The target is the UPF0122 protein GX028_00690 from Clostridia, or possibly one domain of it.

Target sequence: MQKPDIKPEHTEVCLWLDFYGQLLTDRTREVLELYYQEDMTLSEIAEELGISRQGVHDRIKQGTNNLGSYESKLKLVQRFIAQKELASGALKLLDENDIDSAREIISKLTDML

Starting binder sequence: SSSAYERFFSGSSDRQLASYALIILLGDVSFDELIELLRENLAQLDDADDDDDDDDDDAEQVEGIIDFIEAAKNPEFRAFLLRFLRRAA

Modelled complex:
């Protein structure tokens, strides 16, 4: 595992949380949801959950690293993004009446499934 | 048989089951590698400062997830999971 301290983009962690959040403990998932999805501060989360600010910080750090490790091995988010980009590209080509190119992308998308 | 597997499903939300199914059916990693990763992440929690609640529930929760993944090694379990999720749709 290289570079466990890389700080991923907020949006990326939200996607990680959608795919892998159920592999986290309830407390860690709850903290990450409040932090990344509700944009609460550490102090606000600590008050909401009745735990220390340091406990919130530790769970954010460890939970985010755990999510990153799951994506590094499973790559489900990366695959989802690639599929979404292909689908968007196919729709754009259909809007331009380039049916042959849209068919090729749709065929590629079905092969990925 | 539905009774052998029901303990994994009756205690889980539809969201949990859908997430597990996605990981199990679409993930391109062996179940043993996933279990190893879960155990490594649990060990990191044990090394963390426990300045909050003493919560052994963390270890119990991770062990429950590992048990689910162990059960998923059985193709009959995976087929049952798919049928269970289709009932919710």
């Amino acid at each position: 595992m290289q570079k466990p301290d890389i700080k991923p983009e907020h949006t990326e962690v939200c996607l990680w949380l959608d795919f892998y959040g159920q592999l986290l403990t309830d407390r860690t998932r709850e903290v990450l949801e409040l932090y990344y999805q509700e944009d609460m501060t550490l102090s606000e989360i600590a008050e909401e959950l009745g735990i220390s600010r340091q406990g919130v910080h530790d769970r954010i750090k460890q939970g985010t690293n755990n999510l990153g490790s799951y994506e590094s091995k499973l790559k489900l988010v990366q695959r989802f993004i690639a599929q979404k980009e292909l689908a968007s590209g196919a729709l754009k080509l259909l809007d331009e009446n380039d049916i042959d190119s849209a068919r090729e992308i749709i065929s590629k998308l079905t092969d990925m499934l | 048989s539905s009774s052998a597997y029901e303990r994994f499903f009756s205690g889980s939300s539809d969201r949990q089951l859908a997430s597990y199914a996605l990981i199990i059916l679409l993930g391109d990693v062996s179940f043993d590698e996933l279990i190893e990763l879960l155990r490594e992440n649990l060990a990191q929690l044990d090394d963390a400062d426990d300045d909050d609640d003493d919560d052994d529930d963390d270890a119990e929760q991770v062990e429950g997830i590992i048990d689910f993944i162990e059960a998923a090694k059985n193709p009959e379990f995976r087929a049952f999971l798919l049928r269970f999720l289709r009932r919710a749709a």

All structures and binding effects described here are computational predictions, not measurements.

Trial 1, L34→Q + L37→K + A48→F in the binder's third helix, is predicted to weaken binding greatly. The variant cannot be placed reliably on the target. L37 originally rests against the target's S69, Y70 and K73, so a lysine there may meet a like charge, although the other replacements could share the blame. The starting design remains the running best.

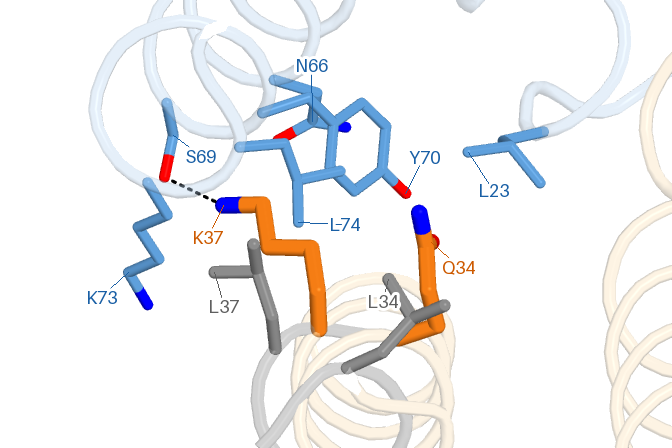
L37→K and L34→Q near the target's L23, Y70, K73 and L74, with old side chains gray, new ones orange and target residues blue. The close-ups each come from a single predicted structure, whose polar contacts are dashed; some don't hold up in repeat predictions, and the text doesn't count them.

Trial 2, L37→I + D52→N, is less likely to bind, by the model. Isoleucine still meets the target's Y70 and K73 but misses S69, which also loses its hydrogen bond to the binder's N41. In the loop after the third helix, N52 gives up the aspartate's contact with target I51. Leucine's shape may matter at 37, but its effect is not isolated.

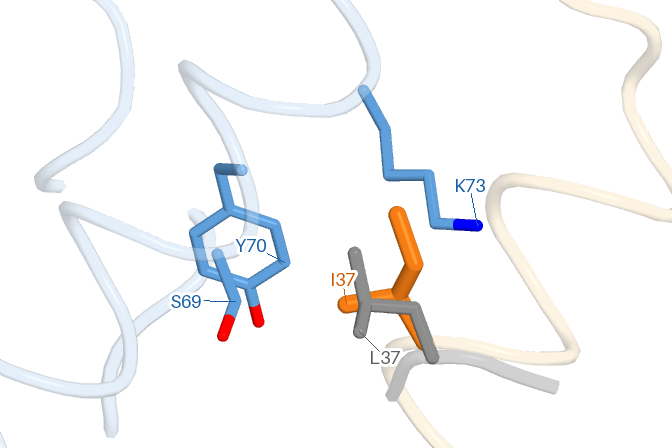
L37→I beside the target's S69, Y70 and K73.

In trial 3, L22→I + V29→I + D58→L is predicted to weaken binding sharply. On the binder's second helix, I22 leaves target F19 and only grazes L76, while I29 in the following loop still meets target L74. On the fourth helix, L58 stays against target T25 but cannot form the aspartate's salt bridge to R59, a plausible part of the cost.

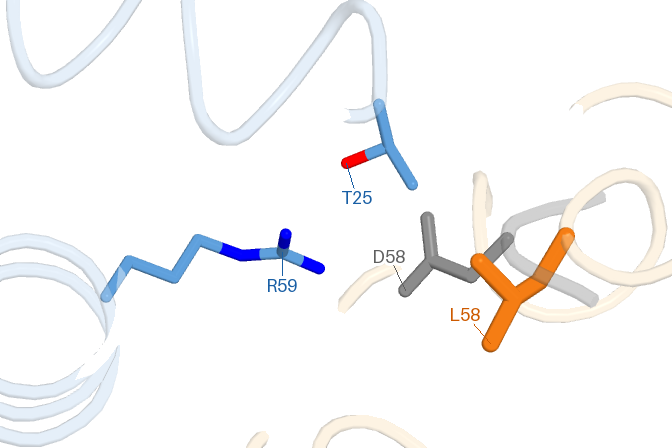
D58→L beside the target's T25 and R59.

Trial 4 makes Y20→Q + A48→D, and the model finds binding less likely. On the second helix, Q20 keeps tyrosine's hydrogen bond to the target's Q22 backbone but loses L23. Neither residue at 48 has a lasting contact. The binder's I23 slips off target L74 and its N41 off N66 and S69, suggesting a looser fit overall.

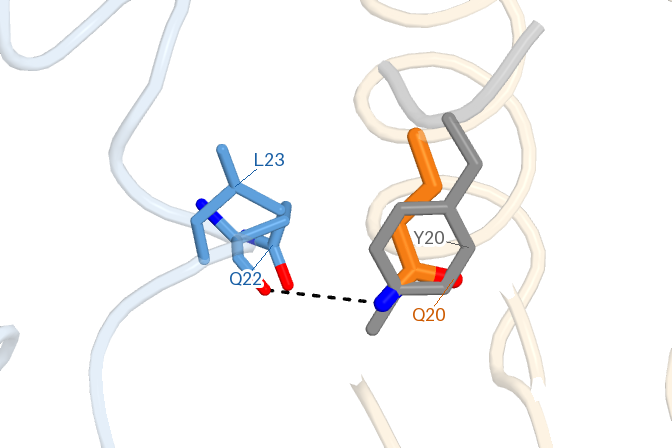
Y20→Q beside the target's Q22 and L23.

Trial 5, D58→S + I65→R in the fourth helix, is much less likely to bind, by the model, and yields no dependable complex. Serine removes the charge that pairs with target R59, and arginine puts a charge where isoleucine covers the target's nonpolar L23. Either could be disruptive.

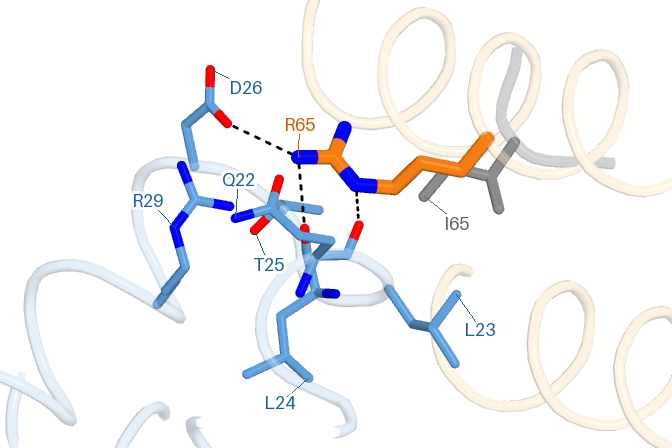
I65→R near the target's Q22, L23, D26 and R29.

For trial 6, R15→Y + Q44→R, the prediction is far weaker binding. Where R15 on the second helix only brushes target Q22, tyrosine lies against it and hydrogen-bonds to the D18 backbone. Position 44, on the third helix, remains marginal to target Q62 and N66, and the binder's N41 loses its bond to S69. These contacts hardly explain so large a drop.

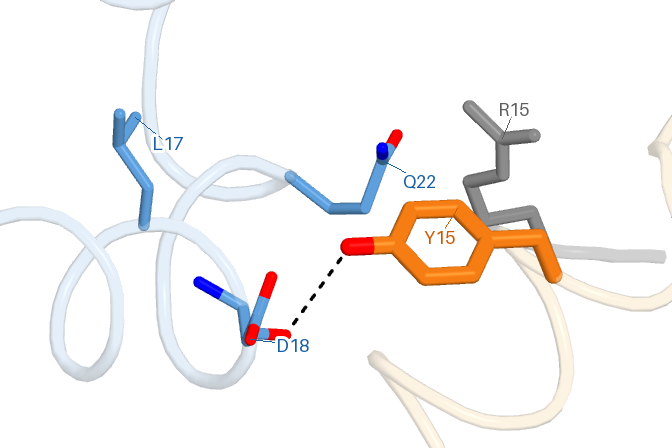
R15→Y beside the target's L17, D18 and Q22.

Trial 7, Q16→K + Y20→L in the second helix, is predicted to strengthen binding and becomes the running best. Both new side chains lie against target Q22, as the old ones do. L20 gives up the backbone hydrogen bond and the contact with target L23, and the binder's L22 leaves F19. The contacts offer no clear reason for the gain, but that hydrogen bond appears dispensable.

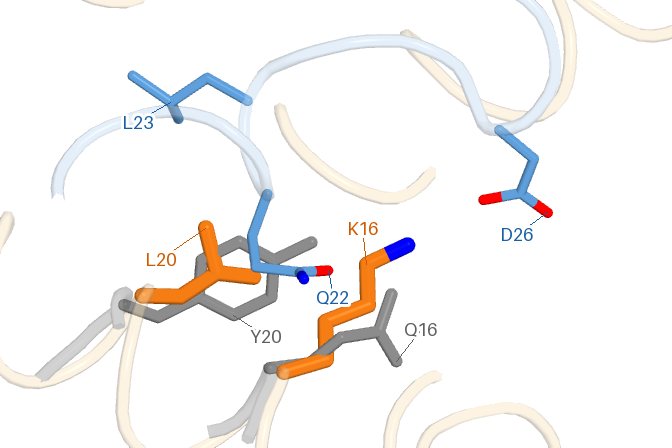
Y20→L and Q16→K near the target's Q22, L23 and D26.

Trial 8, D50→L + Q61→K, is predicted to weaken binding greatly. On the fourth helix, Q61 nestles against target T25 and D26 and hydrogen-bonds to the D26 backbone. Lysine trades this for a salt bridge to D26 but comes close to the target's positive R29, which may offset the attraction. In the loop, L50 merely skims target R59, replacing an aspartate with no regular partner.

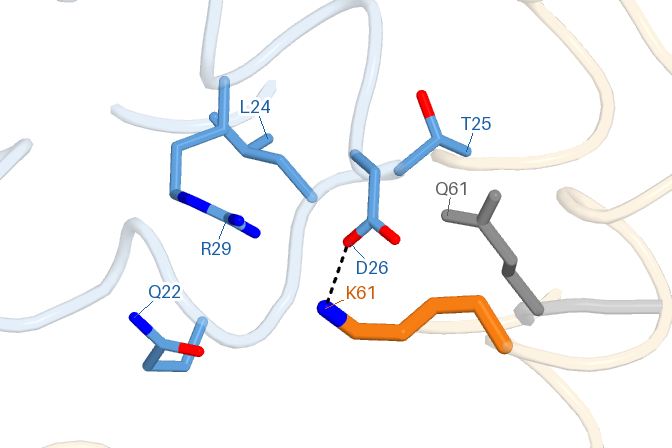
Q61→K beside the target's T25, D26 and R29.

With L34→S + Q44→T + Q61→K, trial 9 is far less likely to bind, by the model. No trustworthy arrangement emerges. In the running best, L34 touches target Y70 and Q44 hydrogen-bonds to Q62, and shorter side chains may reach neither. The recurrence of K61 casts suspicion on it without isolating it.

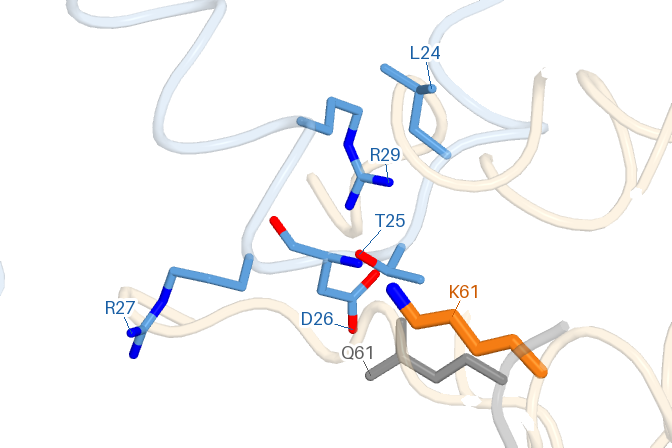
Q61→K, with the variant laid onto the earlier design's pose, near the target's T25, D26 and R29.

Trial 10, L26→Y + Q44→A, is more likely to bind, by the model, and is carried forward. At the end of the second helix, L26 only grazes target L76 and R79, whereas Y26 hydrogen-bonds to R79 through its own backbone. A44 exchanges a hydrogen bond to target Q62 for simple contact. Alanine favors helices and takes little room, which may help, though the credit cannot be divided.

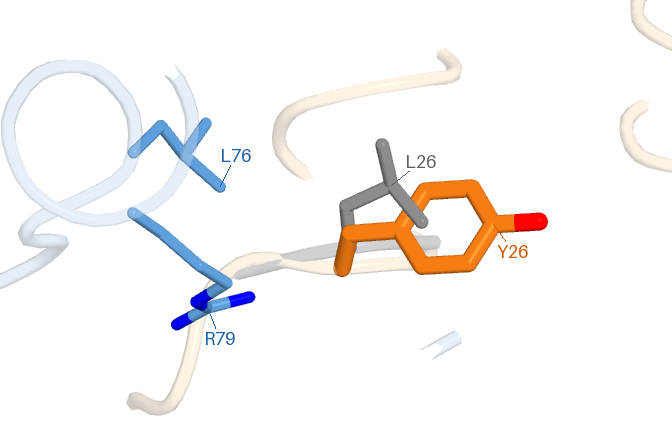
L26→Y beside the target's L76 and R79.

In trial 11, L20→Y + V29→A + A48→L is predicted to strengthen binding, giving a new running best. The restored Y20 regains its bond to the target's Q22 backbone. L48 reaches target Q62 as well as target D58, which alanine already touches. A29 shifts from target L74 to K73, and the backbones of the binder's D28 and A29 now hydrogen-bond to those of L74 and K73. The smaller side chain may let this loop draw closer. Y26 now leans on R79 instead of bonding to it.

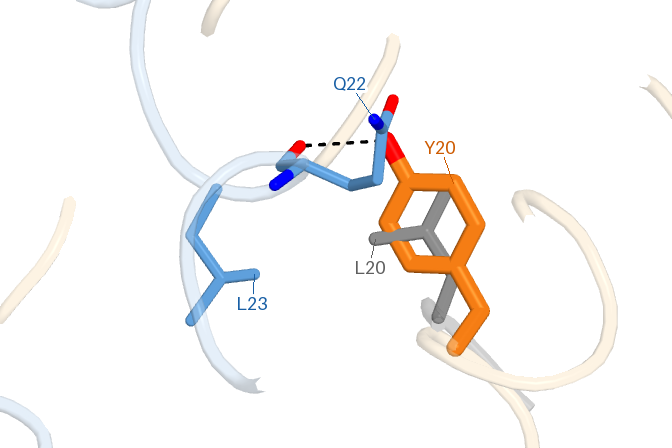
L20→Y beside the target's Q22 and L23.

Trial 12, Y26→E + D28→E + N41→Q, is predicted to weaken binding. E26 forms a salt bridge with target R79, but E28 loses the aspartate's hold on L74 and K75, and the binder's I23 leaves target Y20, L74 and L76. On the third helix, Q41 swaps a hydrogen bond to target S69 for one to the L23 backbone. The new charge pair seems poor compensation for the lost fit.

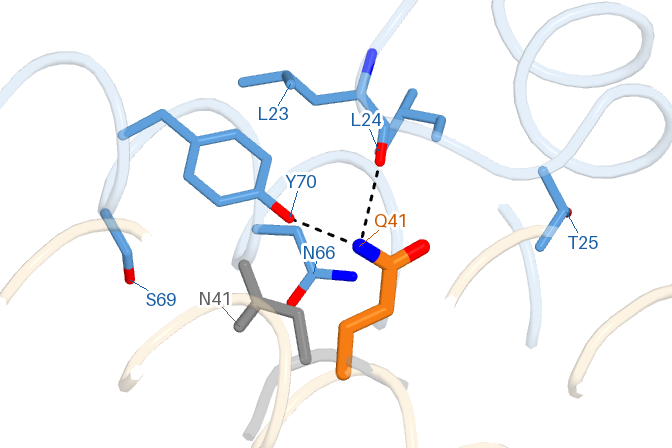
N41→Q among the target's L23, N66, S69 and Y70.

The model rates trial 13, L22→A + L48→M, less likely to bind. Position 22 is marginal to target L76 either way, and methionine adds R59 to leucine's contacts with target D58 and Q62. The contacts leave the loss unexplained, though alanine might support the binder's own fold less well.

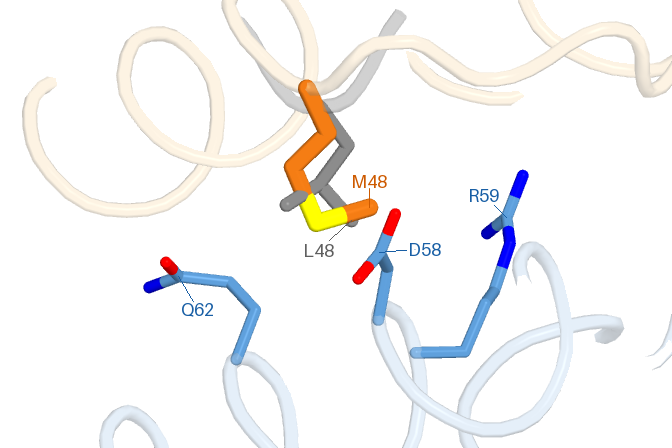
L48→M beside the target's D58, R59 and Q62.

Trial 14, N41→Q + A59→K, leaves predicted binding about the same, and the running best stands. Q41 again exchanges target S69 for the L23 backbone while keeping N66 and Y70. Position 59, on the fourth helix, stays clear of the target. Glutamine thus seems tolerable at 41, which points to the replacements at 26 or 28 in trial 12.

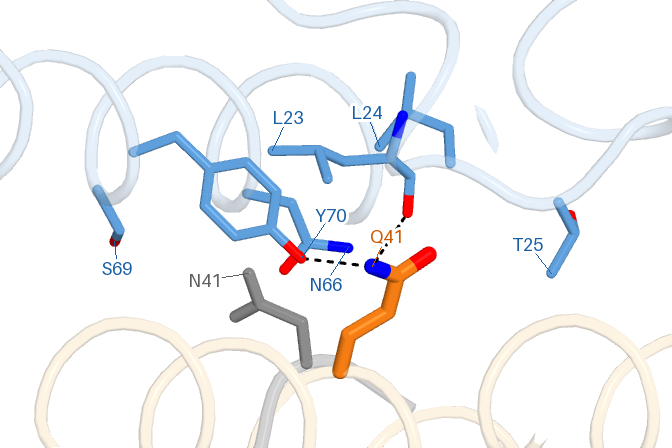
N41→Q near the target's L23, L24, N66, S69 and Y70.

Trial 15, L34→I + L37→F + L38→R, is predicted to weaken binding severely. The model cannot settle on a bound structure. All three leucines of the third helix touch target Y70, and L38 also meets L23. Changing their shapes and introducing a charge probably spoils this hydrophobic fit.

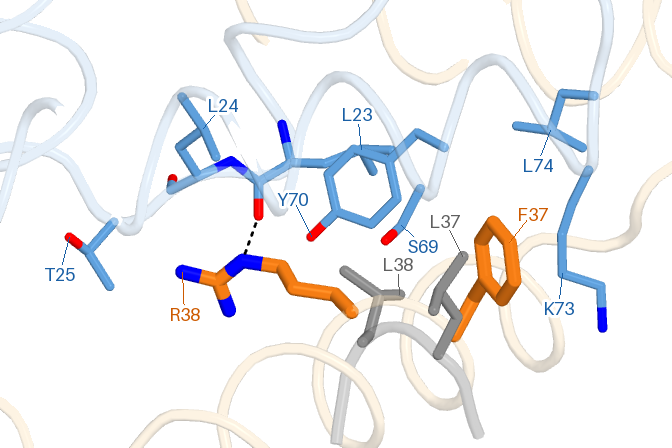
L38→R and L37→F near the target's L23, Y70, K73 and L74.

Trial 16, Y26→N + D53→H, is much less likely to bind, by the model. N26 hardly reaches target R79, and the binder's neighboring A29 loses its backbone bond to K73. In the acidic loop, H53 loses the aspartate's contact with target I51. Either the missing ring or the missing charge could be responsible.

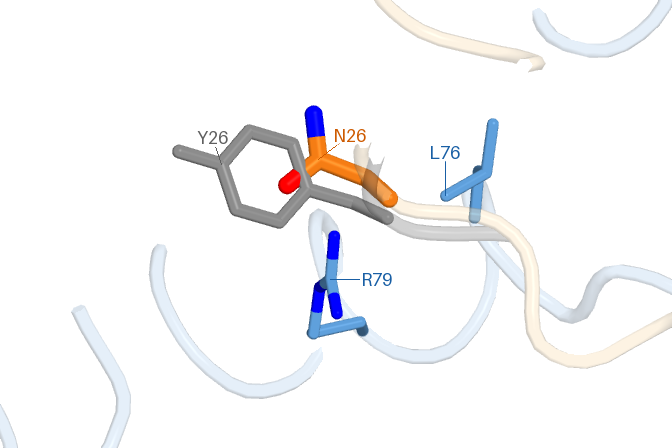
Y26→N beside the target's L76 and R79.

In trial 17, D28→I + L45→E is predicted to weaken binding. I28 keeps the aspartate's contacts with target L74 and K75, including the backbone bond. On the third helix, L45 rests against target Q62, whereas glutamate hydrogen-bonds to T25, T28 and N66. Burying its charge may cost more than those bonds return. The binder also loses its A29 bond to K73, its L34 contact with Y70 and its D54 salt bridge to R27.

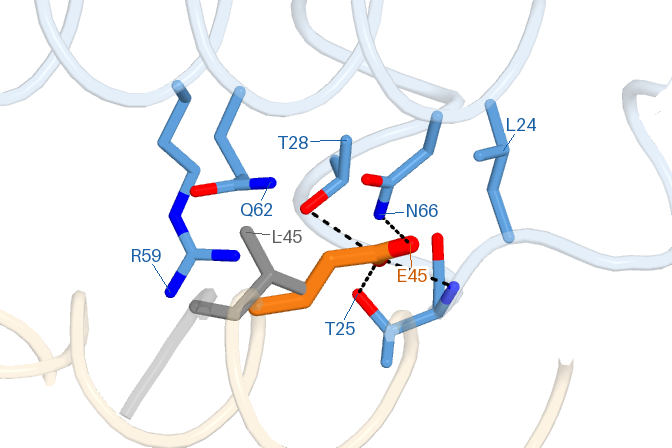
L45→E among the target's T25, T28, Q62 and N66.

The overall best is the design from trial 11, carrying Q16→K + L26→Y + V29→A + Q44→A + A48→L. It is far more likely to bind than the starting design, by the model, and its interface is predicted with confidence.

Final binder sequence: SSSAYERFFSGSSDRKLASYALIILYGDASFDELIELLRENLAALDDLDDDDDDDDDDAEQVEGIIDFIEAAKNPEFRAFLLRFLRRAA

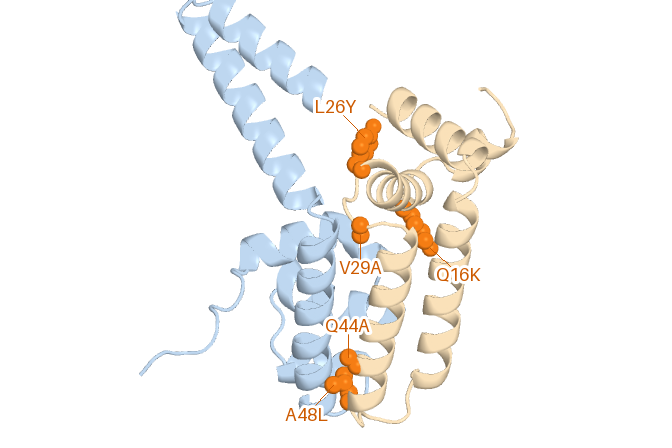
The whole final complex, with the target pale blue, the binder pale orange and side chains that differ from the start as orange spheres.

The predictions favor a hydrophobic center, with the binder's I23, L34, L37, L38 and I65 covering the patch around the target's L23, Y70 and L74. Beside it, an amide at binder position 41 hydrogen-bonds to target Y70, and nonpolar A44, L45 and L48 line Q62. The binder's K16, S19 and Y20 meet target Q22. At the edge, the predictions favor tyrosine at 26 against target R79 and a small residue at 29, where the loop pairs with the backbone of target K73 and L74.

The binder's aspartates at 50, 54, 55 and 58 complement the target's R27 and R59, and a neutral glutamine at 61 suits target T25 and D26. Since replacements come in groups, each preference is an inference. The predictions argue against charges at binder positions 37, 38, 45 and 65, lysine at 61, loss of the acid at 58, and new polar contacts gained at the expense of a close fit.